# Fitting a helical minibinder to a NadR/Ttd14 AAA domain

How can a small protein grip a surface that mixes nonpolar side chains with charges of both signs? Covering the nonpolar groups releases water, but any polar group covered along with them needs a new partner. This is the problem posed by a site on the NadR/Ttd14 AAA domain-containing protein from the Patescibacteria group. Every structure and effect described here is predicted, and none rests on a measurement.

Target sequence: MKIAIIGTHSTGKTTLGRMLAEKLKELGYEVNYLNELARECPFPINEATSFEAQKWILDNQFRLEEEMHSTNGFLICDRATLDNFAYMKRVSKGLDIRSYEKKAAEHMSSYDFVFKTKKLNLEAEKDGIRSVNDEFRNEIDNLISKLLKKHKIDYFELYPTVDYEVHLEFILKRLQLSDFCNF

Starting minibinder, 93 residues: NELYERYFELKRQLKELLERRKREGRKELSPEEKERFDRLMKEYIAAGMRIEQIEEEANPNFENMSPEEKEAFRERRRRLRRERERRYRRERQ

Computed backbone of the complex, before any changes:
């Protein structure tokens, strides 16, 4: 079974994915975990990232998902193909990326479940230094949402909360596993 | 209906495997038990997803609900399914 946690950066996808992996292991499942590939990208990945960086990430996403997918357990992906493609689209500068979009969108059917994080407004807790990061996060969140709608991708949106236990419970309910976990 | 009964029976068998492991003081299922658990869990998840799809499709307003309303609908359906499961088990005693 393949599960993707998608969304813009700094929304707690990695923390949530790790918690889900640990819970499934506690239930007796084999669990593989695909880290967000930006962490291993050999090219710059900040706001000054390039098409080459995003192409590397997306190409390796396709490859590693195929290599890590097991018929007898779970693969938990920190990102899917279509939210990674949103980062590529942002830096394409009029390049013809239609073949990448088509491939990324078609690949979304390979996930048994897609869970999307929602950006929380943390600006009330932070000074103005983080406003640029919020604009970048909002831009990516909007692109992901538009792509999901355009390609009619089925997904579950997670509540806009910082409480990971709420998110974990929601995911486990969608997986039919809540009655096994004694919440 | 047959789908609900299959779903309830799958849940029962899965819980029995985990309870047996616990009663025997084991941390892991045996290789045979693990294969059976994995097979039953796959079918259980698929049956539960199909039940939820049917229940959502039967409600003409579901697509127009807010995310909060959809979750409230799902919680109500889960509660009703638990009530149906309890009746199913009583009828098999």
């Amino acid at each position: 079974m393949k599960i993707a946690i998608i969304g813009t950066h700094s929304t707690g996808k990695t923390t949530l994915g790790r918690m889900l992996a640990e819970k499934l292991k506690e239930l007796g499942y084999e669990v593989n975990y695909l880290n967000e590939l930006a962490r291993e990208c050999p090219f710059p990945i900040n706001e000054a990232t390039s098409f080459e960086a995003q192409k590397w990430i997306l190409d390796n996403q396709f490859r590693l998902e195929e290599e890590m997918h097991s018929t007898n357990g779970f693969l938990i992906c920190d990102r899917a193909t279509l939210d990674n493609f949103a980062y590529m689209k942002r830096v394409s500068k009029g390049l013809d990326i239609r073949s990448y979009e088509k491939k990324a969108a078609e690949h979304m059917s390979s996930y048994d479940f897609v869970f999307k994080t929602k950006k929380l407004n943390l600006e009330a807790e932070k000074d103005g230094i983080r406003s640029v990061n919020d604009e970048f996060r909002n831009e990516i969140d909007n692109l992901i949402s538009k792509l999901l709608k355009k390609h009619k991708i089925d997904y579950f949106e997670l509540y806009p909360t910082v409480d990971y236990e709420v998110h974990l419970e929601f995911i486990l309910k969608r997986l039919q596993l809540s009655d096994f976990c004694n919440f | 209906n047959e789908l609900y009964e299959r779903y309830f029976e799958l849940k029962r068998q899965l819980k029995e495997l985990l309870e047996r492991r616990k009663r025997e003081g084991r941390k892991e299922l045996s290789p045979e038990e693990k294969e059976r658990f994995d097979r039953l869990m796959k079918e259980y998840i698929a049956a539960g997803m199909r039940i939820e799809q049917i229940e959502e499709e039967a409600n003409p307003n579901f697509e127009n609900m807010s995310p909060e309303e959809k979750e409230a609908f799902r919680e109500r359906r889960r509660r009703l399914r638990r009530e149906r499961e309890r009746r199913y088990r009583r009828e098999r005693q």

The binder's first helix lies against target Phe180. Its second crosses target Met1, Tyr29 and Phe113, and its third meets target Lys173 and Arg174. Each design mutates the best binder so far, called the incumbent, and is compared with it.

## 1. Glutamate 75 to aspartate

What happens when an acid on the third helix is shortened by a methylene group?

The design is predicted to bind more tightly and becomes the incumbent. Both acids form a salt bridge with target Lys173, so the contacts alone do not explain the gain. The shorter side chain may give up less freedom in making the same pair.

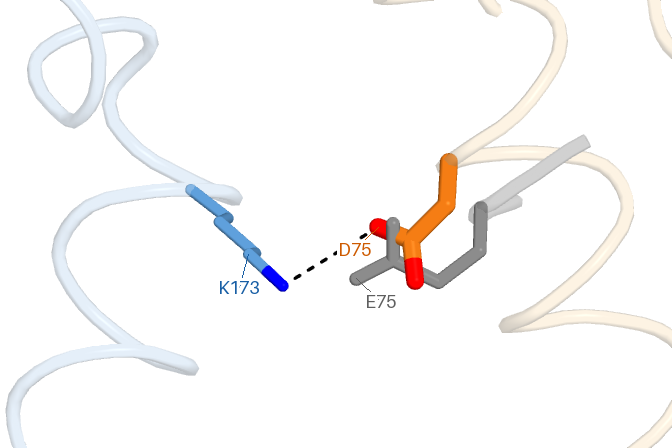
Glutamate 75 (gray) to aspartate (orange), with target Lys173 in blue. Here and below, any dashes link polar atoms that lie close in one sampled model; a bond that most other predictions lack is treated as absent in the text.

## 2. Lysine 15 to glutamate

How does the first helix respond to a charge reversal?

The mutation is predicted to be tolerated, with no clear gain, so the incumbent stays. Lysine rests against target Phe180, and glutamate keeps that contact while also reaching Phe183. Elsewhere, binder Glu71 replaces Glu68 against target Tyr159. The sign of the charge at position 15 seems to matter little.

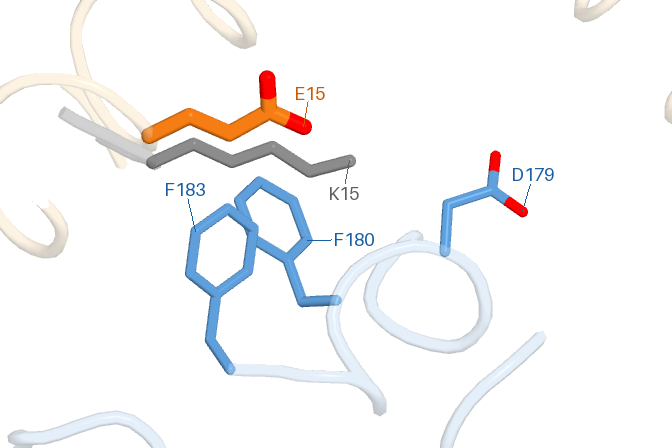
Lysine 15 to glutamate, with target Asp179, Phe180 and Phe183.

## 3. Phenylalanine 37 to tyrosine

What does an added hydroxyl do on this ring in the second helix?

It is predicted to destabilize the complex severely and is not kept. Phenylalanine lies against target Tyr29, whereas the tyrosine design cannot be placed reliably on the target. One possibility is that the rigid ring holds the hydroxyl where there is no room for it.

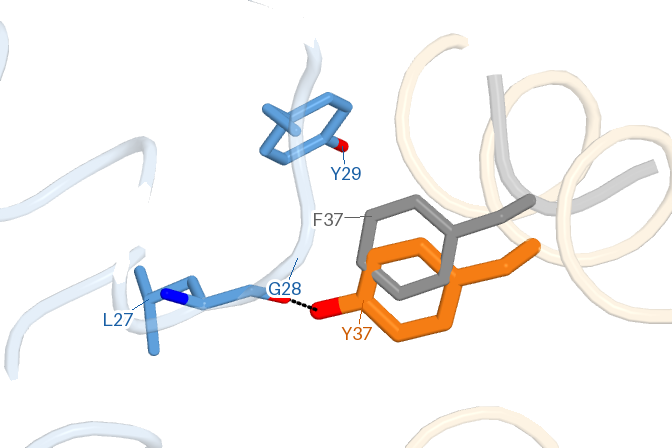
Phenylalanine 37 to tyrosine, with target Leu27, Gly28 and Tyr29.

## 4. Glutamate 71 to glutamine

What follows when an acid on the third helix becomes a neutral amide?

The modelled interface deteriorates sharply, and glutamate stays. Glu71 only grazes target Phe170, Lys173 and Arg174, yet with glutamine no dependable binding arrangement emerges. Such light contacts hardly explain the loss, although the negative charge may help at a distance by offsetting nearby positive groups.

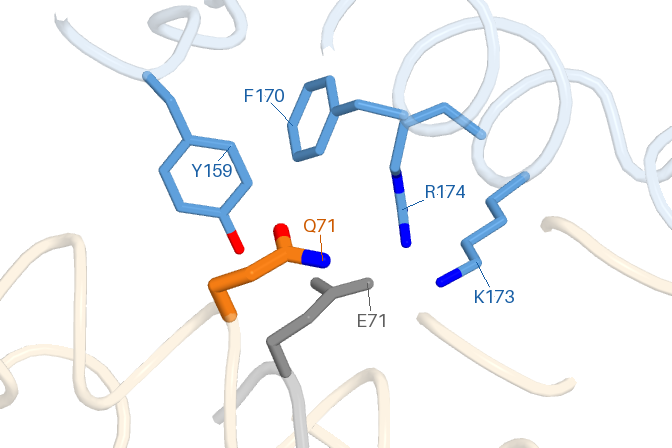
Glutamate 71 to glutamine, with target Tyr159, Phe170, Lys173 and Arg174.

## 5. Arginine 78 to lysine

How does a different positive side chain fare on the third helix?

This design is predicted to bind far more weakly and is set aside. Arginine presses against target Lys173, despite the like charges of that residue and target Arg174. With lysine, the binder's placement becomes uncertain. Since the charge is unchanged, arginine's reach or flat guanidinium group may be what counts.

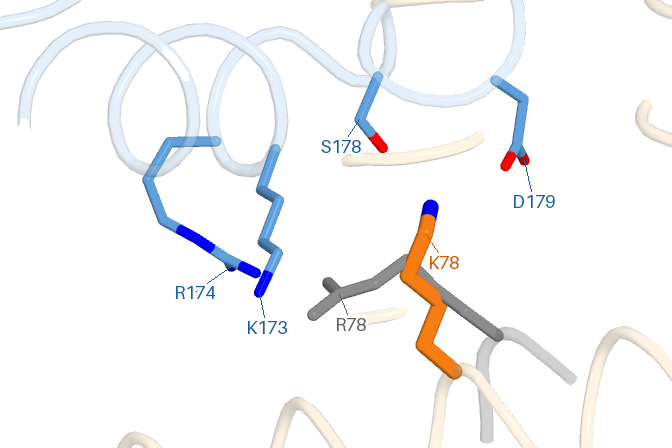
Arginine 78 to lysine, with target Lys173, Arg174, Ser178 and Asp179.

## 6. Proline 67 to phenylalanine

What does an aromatic ring do near the start of the third helix?

Predicted binding is essentially unchanged, and proline is retained. Proline just brushes target Tyr159, while phenylalanine settles against Leu158, Tyr159 and Phe170. Binder Glu68 loses its own contact with Tyr159, which may offset the added packing.

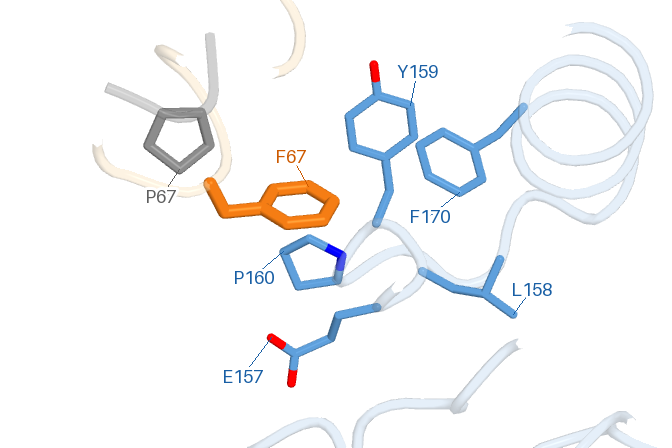
Proline 67 to phenylalanine, with target residues including Leu158, Tyr159 and Phe170.

## 7. Glycine 48 to asparagine

What happens when a glycine in the second helix acquires a polar side chain?

The mutation is predicted to be highly damaging, so glycine remains. Gly48 makes only glancing contact with target Gln176, and the asparagine design has no well-defined bound position. Binder Tyr7, Tyr44 and Glu52 all hydrogen-bond to Gln176 in the starting complex, so a new side chain might crowd that network.

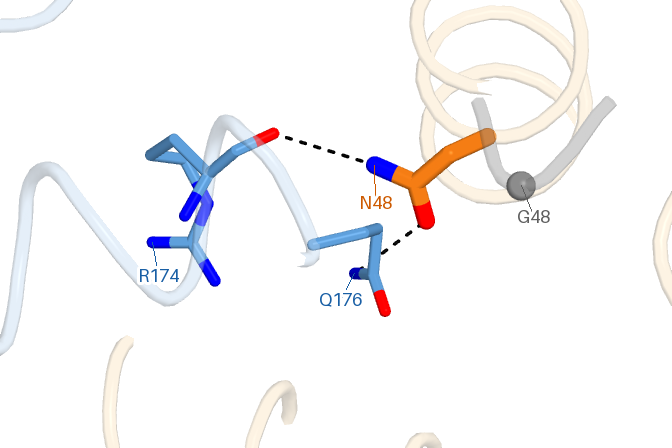
Glycine 48 to asparagine, with target Arg174 and Gln176.

## 8. Arginine 78 to aspartate

What is the effect of a short acid at position 78?

Much weaker binding is predicted, and the incumbent stands. Aspartate might be expected to suit target Lys173 and Arg174 better than arginine does, but no credible complex results. As with lysine, a plausible cost is the loss of arginine's packing against Lys173.

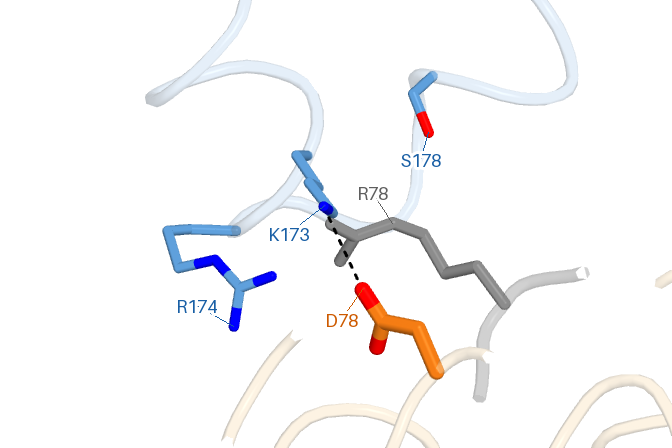
Arginine 78 to aspartate, with target Lys173, Arg174 and Ser178.

## 9. Isoleucine 45 to glutamate

How does the second helix take a charge in place of a branched hydrocarbon?

The change is predicted to destabilize the complex greatly and is dropped. Isoleucine nestles among target Met1, Phe113 and Leu175, whereas the glutamate design finds no reliable fit. A carboxylate in this nonpolar patch would probably shed water without gaining a partner.

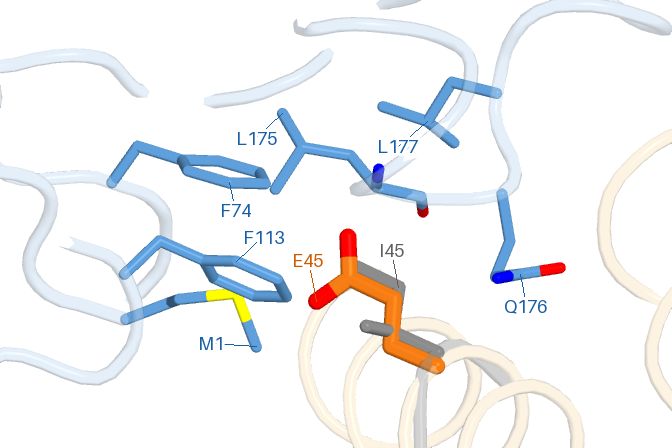
Isoleucine 45 to glutamate, superimposed on the earlier design's pose, with target residues including Met1, Phe113 and Leu175.

## 10. Aspartate 38 to lysine

What comes of reversing a charge earlier in the second helix?

The modelled interface holds about level, leaving the incumbent in place. Aspartate touches target Asn72 and hydrogen-bonds to the backbone of Gly73. Lysine instead lies against target Glu30 and forms a salt bridge with it, while binder Glu68 loses contact with target Tyr159. The exchange appears roughly even.

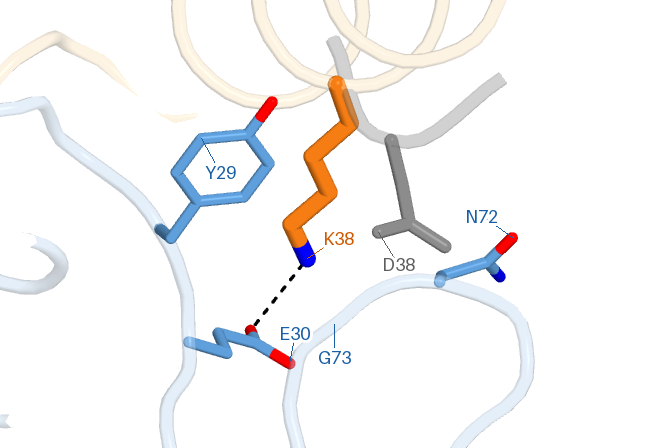
Aspartate 38 to lysine, with target Tyr29, Glu30, Asn72 and Gly73.

## 11. Lysine 11 to tyrosine

What if a neutral aromatic residue replaces this lysine on the first helix?

The design is predicted to bind more weakly and is not carried forward. Lysine lies alongside target Asp179 and forms a salt bridge with it. The tyrosine design's contacts are too uncertain to describe, but losing that charge pair is a likely cause.

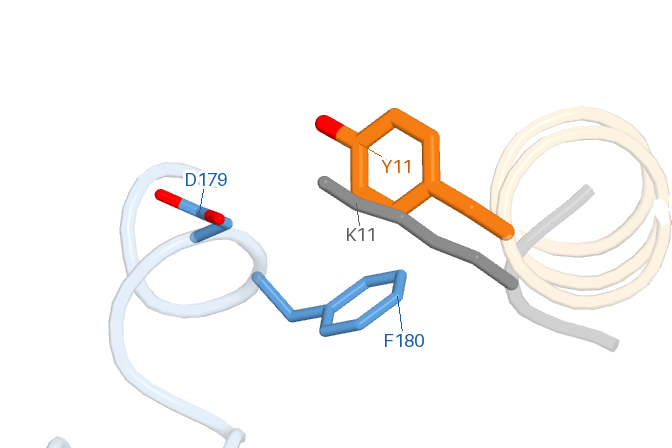
Lysine 11 to tyrosine, with target Asp179 and Phe180.

## 12. Aspartate 38 to glycine

What happens when position 38 has no side chain at all?

The mutation is predicted to be advantageous, and Gly38 joins Asp75 in the incumbent. Glycine gives up the hydrogen bond to target Gly73 and only skims Asn72. Binder Lys15 gains a hydrogen bond to the backbone of target Asp179, and binder Lys34 a salt bridge with target Glu30. Meanwhile binder Ile45 and Glu68 lose contact with target Leu175 and Tyr159, respectively. Removing the side chain may let the helices settle more favorably, which lysine would not allow.

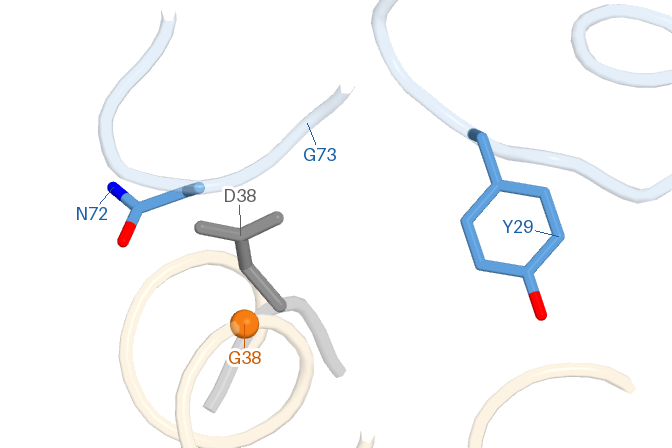
Aspartate 38 to glycine, with target Tyr29, Asn72 and Gly73.

## 13. Glutamate 52 to lysine

How does a charge reversal fare farther along the second helix?

It is predicted to be severely damaging, and glutamate is kept. Glu52 forms a salt bridge with target Arg174 and a hydrogen bond with Gln176, while the lysine design cannot be positioned with any certainty. Lysine presumably turns attraction into repulsion, and its charged amine cannot accept a hydrogen bond.

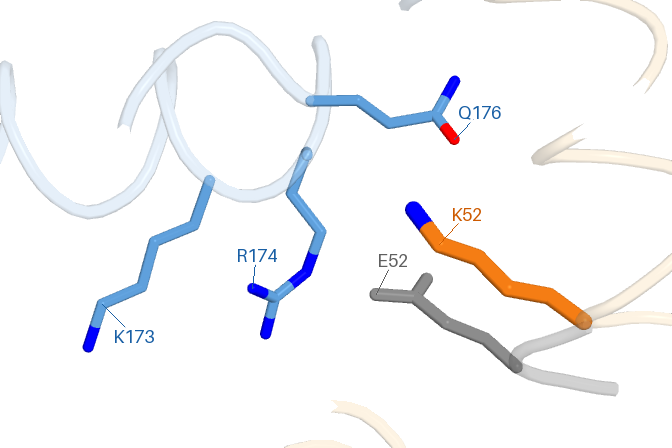
Glutamate 52 to lysine, with target Lys173, Arg174 and Gln176.

## 14. Arginine 78 to tryptophan

What does a large, uncharged ring do at position 78?

The modelled interface deteriorates, though less than with lysine or aspartate, and arginine stays. Tryptophan keeps the contact with target Lys173 and adds Gln176, to which binder Arg81 now hydrogen-bonds. However, binder Lys34 loses its salt bridge with target Glu30, and binder Arg82 its packing against target Asp179. Together, the substitutions suggest that a long side chain with a flat end suits this position, and that tryptophan imitates arginine only partly.

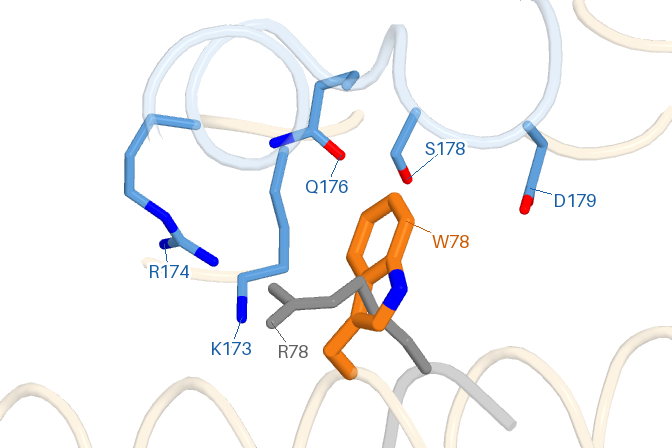
Arginine 78 to tryptophan, with target residues including Lys173, Arg174 and Gln176.

## 15. Phenylalanine 37 to glutamine

What results when a flexible amide replaces the ring at position 37?

The design is predicted to bind far more tightly and becomes the incumbent. Like phenylalanine, glutamine lies against target Tyr29, but it also contacts Gly28 and hydrogen-bonds to the backbones of Leu27 and Tyr29. Binder Arg21 gains a hydrogen bond to the backbone of target Glu26, while binder Leu29 and Met41 now meet target Gly28 and Met1, respectively.

This stretch of target seems to offer backbone groups in need of partners. A flexible amide can donate and accept hydrogen bonds at angles that tyrosine's rigidly held hydroxyl probably cannot match.

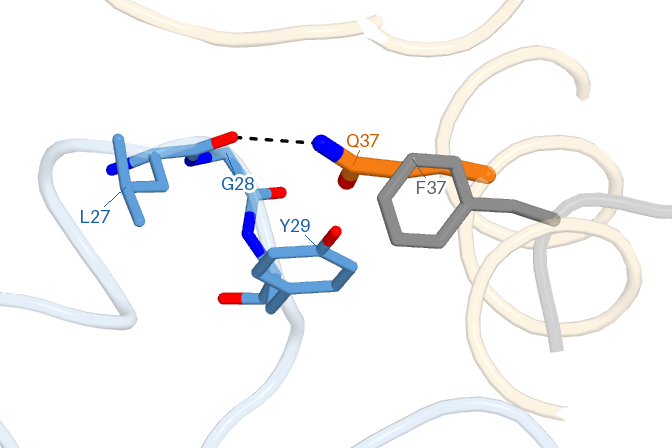
Phenylalanine 37 to glutamine, with target Leu27, Gly28 and Tyr29.

## 16. Glutamate 63 to proline

What does proline do in the loop between the second and third helices?

It is predicted neither to stabilize nor to destabilize the complex appreciably, so the incumbent is unchanged. Neither residue makes lasting contact with the target, and any stiffening of the loop brings no evident benefit.

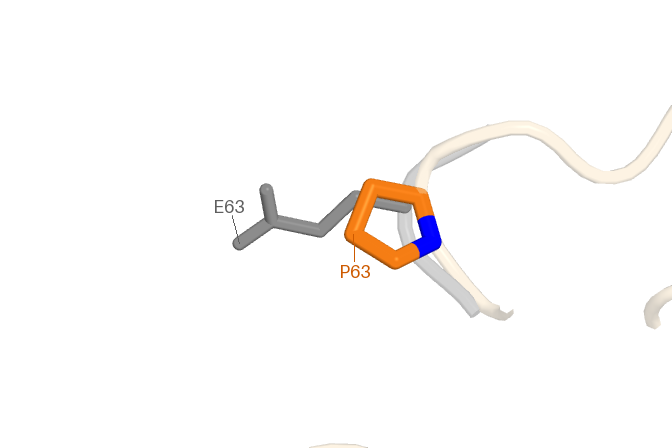
Glutamate 63 to proline, with no target residue near enough to be drawn.

## What this target wants from a binder

The best design overall is design 15, which is predicted to bind far more tightly than the starting binder. It carries glutamate 75 to aspartate, aspartate 38 to glycine and phenylalanine 37 to glutamine.

Final sequence: NELYERYFELKRQLKELLERRKREGRKELSPEEKERQGRLMKEYIAAGMRIEQIEEEANPNFENMSPEEKEAFRDRRRRLRRERERRYRRERQ

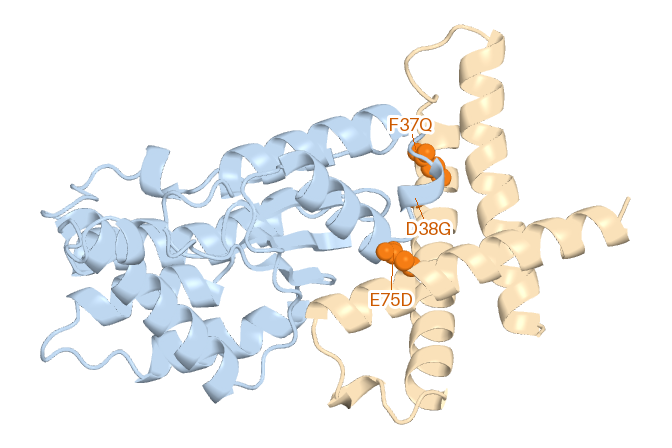
The final complex, with the target pale blue, the binder pale orange and the side chains that differ from the start as orange spheres.

The predictions favor a nonpolar center. Binder Met41, Ile45 and Met49 cover the patch around target Met1, Phe74 and Phe113, while binder Leu14 and Tyr44 meet target Phe180. Of these binder positions, only 45 is tested by mutation.

Around that center, they favor well-matched polar groups: an amide at binder position 37 for the target backbone at Leu27 and Tyr29, lysine at 11 for target Asp179, glutamate at 52 for target Arg174 and Gln176, and a short acid at 75 for target Lys173. They also favor glycine at 38 and 48, glutamate at 71 and arginine at 78, despite that arginine's positive neighbors.

The changes to avoid, on these predictions, are an acid at 45, added bulk at 48, tyrosine at 37, loss of the original charge at 11, 52 or 71, and replacement of Arg78 on grounds of charge alone. Positions 15, 63 and 67 accept the mutations tried, but extra contacts at 15 and 67 bring no predicted gain in binding.